The target is a bacterial thioredoxin-dependent peroxiredoxin.

Target sequence: MQSGELAPDFELTDQHGTPRSLSGLLTGGLVVLFFYPAAMTAGCGAENRHFRDLANRFATLGAQPVGVSPDPVDKQSRFAAENSLEFPLLSDRDAEVARGFGVRRGFGPLPVKRHTFVLDRDRRVLHVIRSEFRMAAHADRAIEFLRARN

Starting nanobody, numbered sequentially along the chain: EVQLVESGGGLVQPGGSLRLSCAASGRLDDLIFIGWYRQAPGKGRELVAGIRVFTDSTGYADSVKGRFTISRDNAKNTLYLQMNSLRPEDTAVYYCAFVFDYWLLDEVILQTYWGQGTLVTVSS

Every structure and binding outcome here comes from computation rather than experiment.

## R52Y

Compared with the starting sequence, our first working design, the binder carrying R52Y shows essentially no change in predicted affinity. In CDR2, R52 hydrogen-bonds to the backbone of target G106 and G108 and rests against F107 and P111. Tyrosine keeps the G108 bond and lies along G108, P109 and P111, while binder L110 picks up a contact with target L110. The trade looks even, and arginine stays.

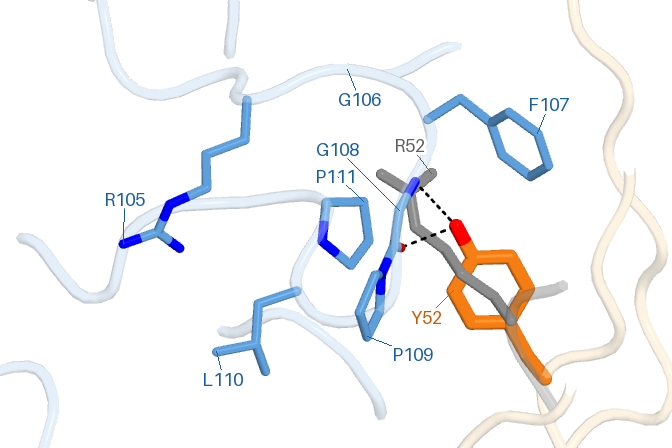
R52Y beside target residues 105–111, with the old side chain gray, the new one orange and the target blue. In every panel, a dashed line is a polar contact in that particular model; a bond that most other predictions lack is treated as absent in the text.

## F33T

In the F33T variant, binding is predicted to be weaker than in the working design. F33, in CDR1, lies against target G108 and P109; with threonine, the binder finds no reliable placement. Glycine and proline offer a ring a good surface, which a short polar side chain probably cannot cover.

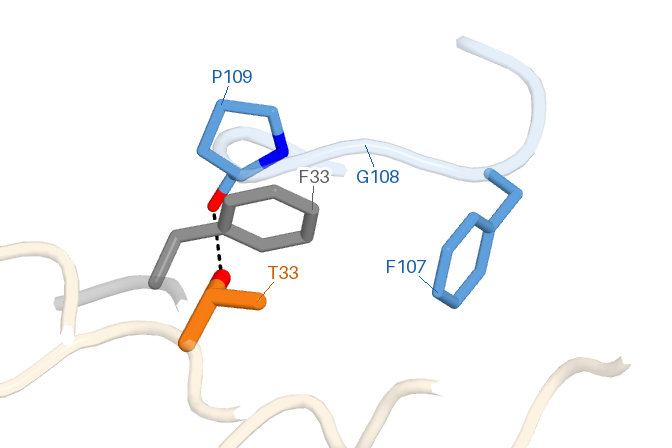
F33T near target F107, G108 and P109.

## R52F

The predicted effect of R52F on binding is a reduction, and the complex becomes too uncertain to read. Arginine and tyrosine can both donate a hydrogen bond to the backbone at target G108. Phenylalanine cannot, which suggests that a ring alone is insufficient here.

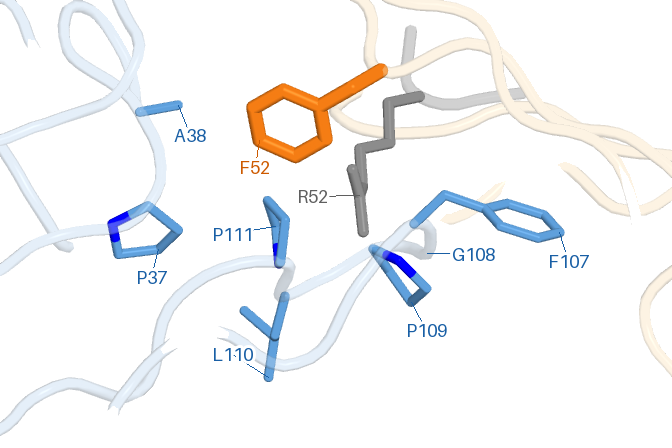
R52F with target P37, A38 and residues 107–111.

## I32A/W103Y

With I32A/W103Y, the modelled binder performs much like the working design. In CDR1, I32 only grazes target T41, P109 and L110, and alanine makes no lasting contact. In CDR3, tyrosine keeps the tryptophan's contacts with target A46 and M135 and adds A42 and G43. Binder L110 again meets target L110. The two changes could be individually neutral or could cancel, and neither is kept.

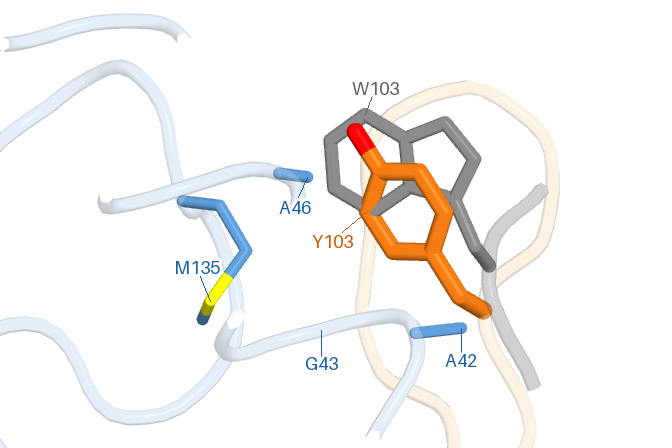
W103Y against target A42, G43, A46 and M135.

## F54E

The binder carrying F54E has about the same predicted affinity as the working design. F54, in CDR2, sits against target A38 and K75. Glutamate gives up A38 but stays against K75 and forms a salt bridge with it. Charge pairing seems to make up for the lost packing and no more, so we keep F54.

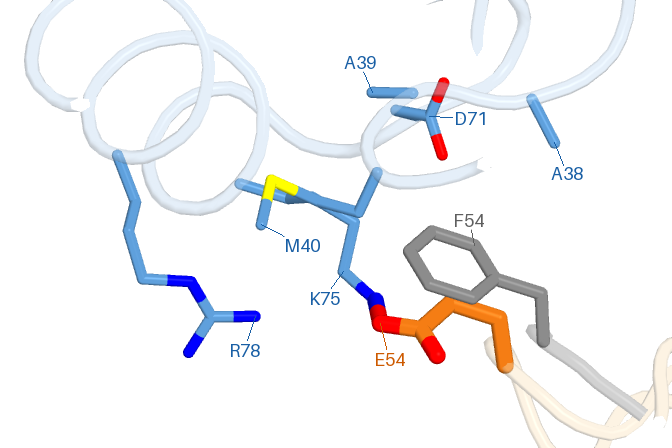
F54E near target A38, D71, K75 and R78.

## D106W

In the D106W variant, the computed association is weaker than in the working design. D106, in CDR3, merely brushes target R134 and M135, yet tryptophan leaves the binding geometry unresolved. Such light contacts do not explain the loss, though the bulky ring may disturb the binder's loop.

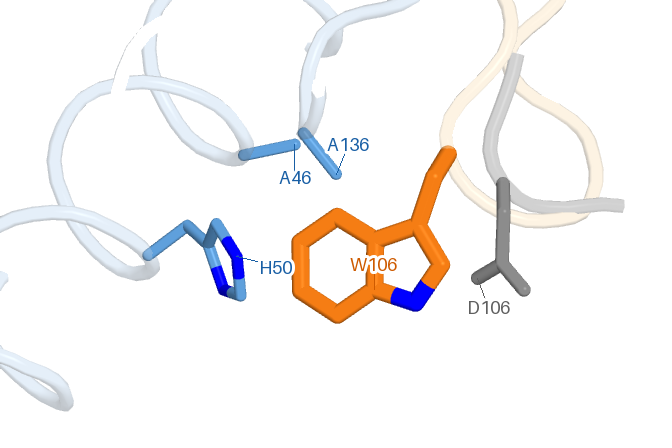
D106W with target A46, H50 and A136.

## F33Y

Judged against the working design, F33Y reduces predicted binding. The change adds only a hydroxyl to the ring lying on target G108 and P109, but no dependable pose emerges. Taken with threonine, this suggests a site that needs a ring and has little tolerance for an added polar group.

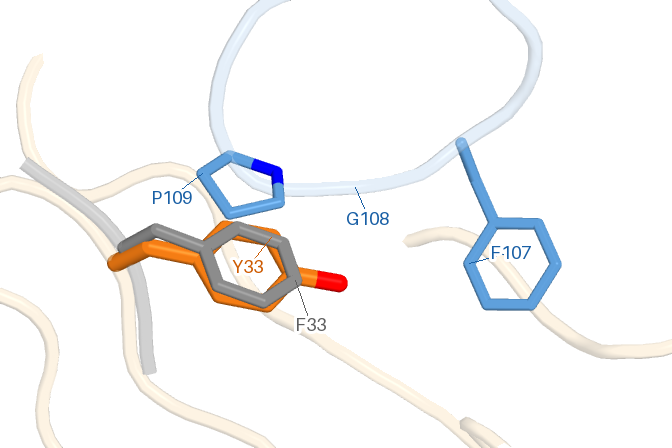
F33Y beside target F107, G108 and P109.

## V108F

With V108F, the binder is predicted to underperform the working design. V108, in CDR3, nestles against target G43 and M135, and its backbone hydrogen-bonds to that of F133. The variant cannot be placed with confidence. Backbone pairing holds two chains close, so a larger side chain plausibly has too little room.

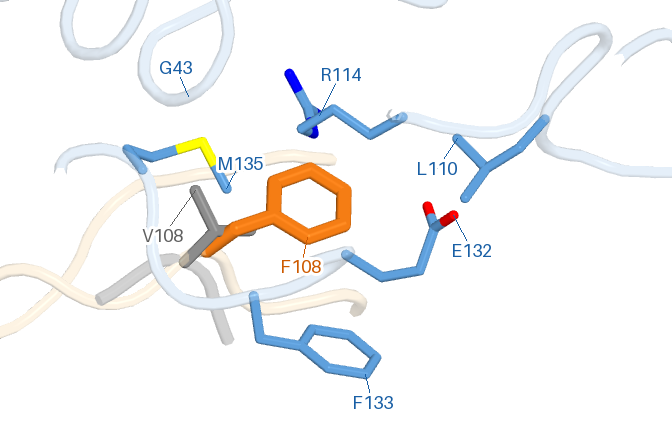
V108F among target G43, L110, R114, E132, F133 and M135.

## F54Y/T55S

Compared with the working design, the binder carrying F54Y/T55S gains predicted affinity. Like phenylalanine, Y54 rests on target A38. It also packs against P111, hydrogen-bonds to the backbone of P109, and uses its own backbone to bond with K75. Next door in CDR2, T55 has no persistent contact, and serine just skims K75. The contacts point toward tyrosine, but this variant alone cannot apportion the credit. Both changes enter the working design.

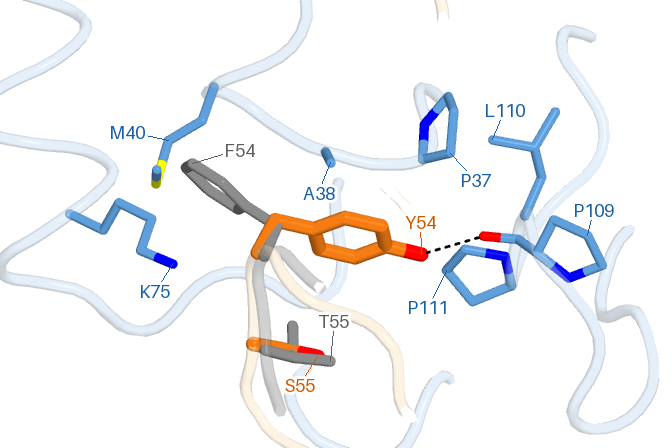
F54Y/T55S near target A38, K75, P109 and P111.

## I32V/Y54F

In the I32V/Y54F variant, binding is expected to be weaker than in the working design. Residue 32 stays marginal, brushing target T41 and P109 instead of T41 and L110. F54 sits on target A38, T41 and K75, without tyrosine's hydrogen bonds or its P111 contact. Binder D101 gains packing and a hydrogen bond with target T41 and a salt bridge with R114, evidently too little to compensate. We discard both changes.

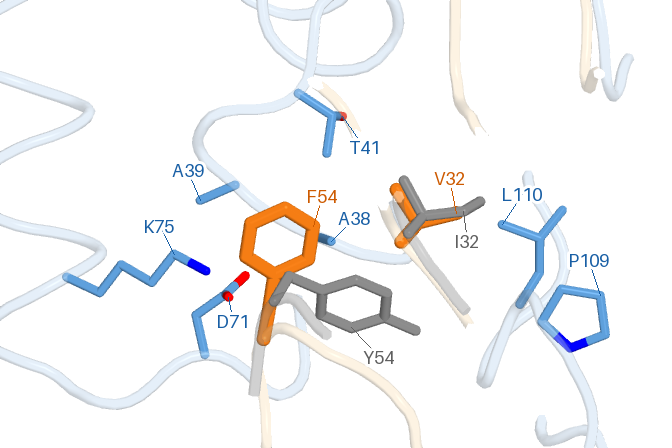
I32V/Y54F with target A38, T41, K75, P109 and L110.

## F33L/R52I

The predicted effect of F33L/R52I is a large reduction in binding, with no trustworthy arrangement of the complex. The variant removes both the ring on target G108 and P109 and the arginine that, in the working design, bonds to the backbone from G106 through G108. Either could matter, and we cannot separate them.

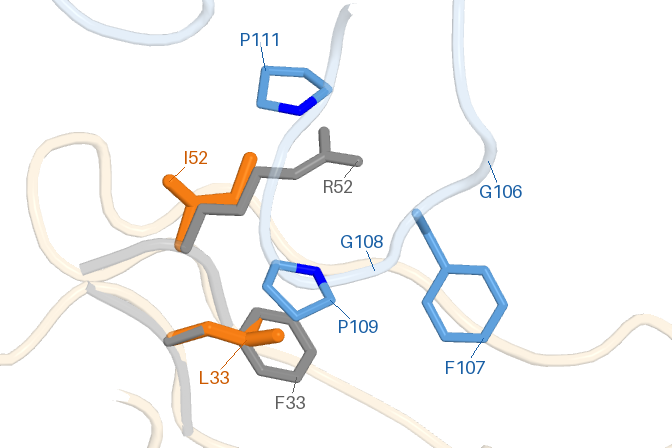
F33L/R52I laid onto the earlier design's pose, beside target residues 106–109 and P111.

## Y54F

With Y54F alone, the modelled binder underperforms the working design. Phenylalanine keeps the backbone bond to target K75, but trades A38 and P111 for T41 and loses the bond to P109. Since S55 is unchanged, this isolates the hydroxyl, which probably anchors the ring to the target loop. Y54 stays.

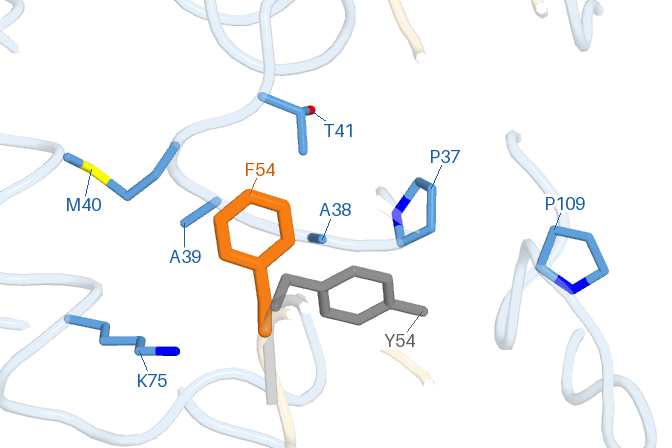
Y54F near target A38, T41, K75 and P109.

## D101E

The binder carrying D101E shows a gain in predicted affinity over the working design. D101, in CDR3, hardly reaches target T41 and R114. Glutamate hydrogen-bonds to T41 and the backbone of G43, and forms a salt bridge with R114. The charge is the same, so the extra methylene likely brings the carboxylate within range. We carry E101 forward.

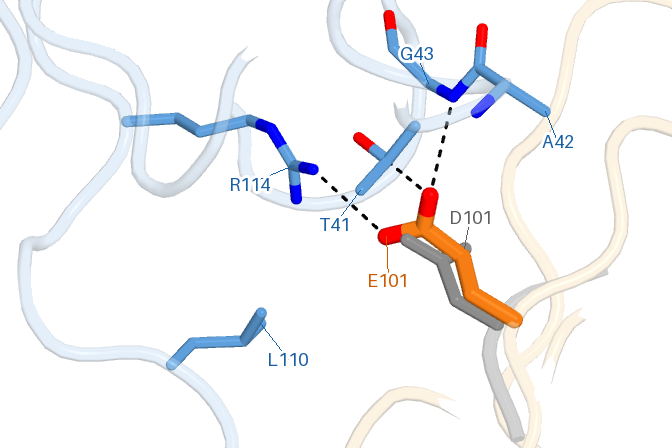
D101E with target T41, A42, G43, L110 and R114.

## E101L

In the E101L variant, predicted binding is far weaker than in the working design. Leucine loses glutamate's hydrogen bonds and salt bridge, making only glancing contact with target T41 and L110. Binder Y54 also shifts, losing its hydrogen bonds and P111 contact and leaning on K75 instead. Length without a carboxylate appears to serve this polar site poorly, so E101 remains.

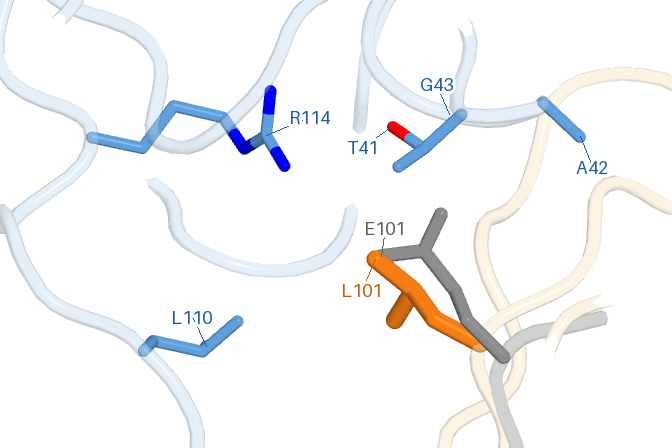
E101L with target T41, A42, G43, L110 and R114.

## W103L

Judged against the working design, W103L improves predicted binding. Tryptophan lies on target A46 and M135, whereas leucine sits on the helix at A42 and A46. Further along CDR3, binder D106 now pairs its backbone with that of target M135, and binder E107 and V108 pack against F133, although E107 loses a salt bridge with R134. The smaller side chain may let the loop settle closer. We keep L103.

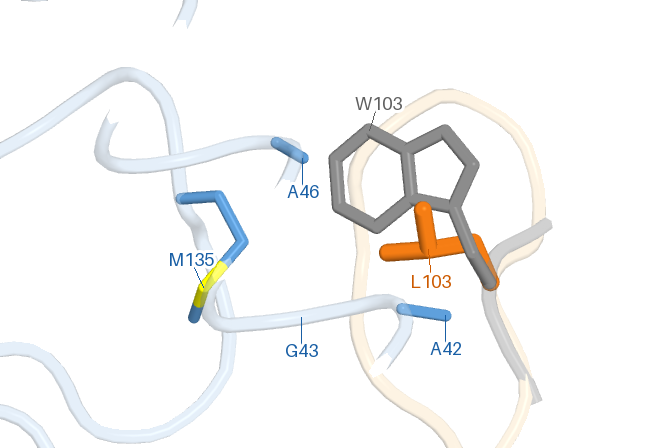
W103L against target A42, G43, A46 and M135.

## The resulting design

The best design overall carries F54Y/T55S/D101E/W103L. Its predicted binding is far better than the starting nanobody's, though confidence in the modelled interface is only moderate.

Final sequence: EVQLVESGGGLVQPGGSLRLSCAASGRLDDLIFIGWYRQAPGKGRELVAGIRVYSDSTGYADSVKGRFTISRDNAKNTLYLQMNSLRPEDTAVYYCAFVFEYLLLDEVILQTYWGQGTLVTVSS

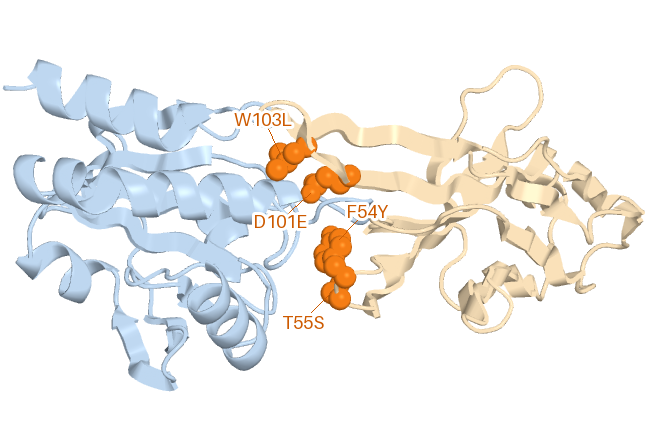
The final complex, with the target pale blue, the binder pale orange and the side chains that differ from the start as orange spheres.

## What this target wants

Along the target's G106–P111 loop, the predictions favor phenylalanine at binder position 33, a hydrogen-bond donor such as arginine at 52, and tyrosine at 54 to link the loop with A38 and K75. Binder framework residues L47 and A61 add packing against target F107.

In CDR3, they favor glutamate at 101, long enough to reach target R114 and the G43 backbone, and a moderately sized hydrophobe, leucine, at 103 against A42 and A46. A compact valine at 108 suits the stretch where binder D106 and V108 pair backbones with target M135 and F133.

They argue against hydroxyl-bearing replacements for F33, purely nonpolar side chains at 52 or 101, removing the hydroxyl of Y54, and bulky aromatics at 106 or 108.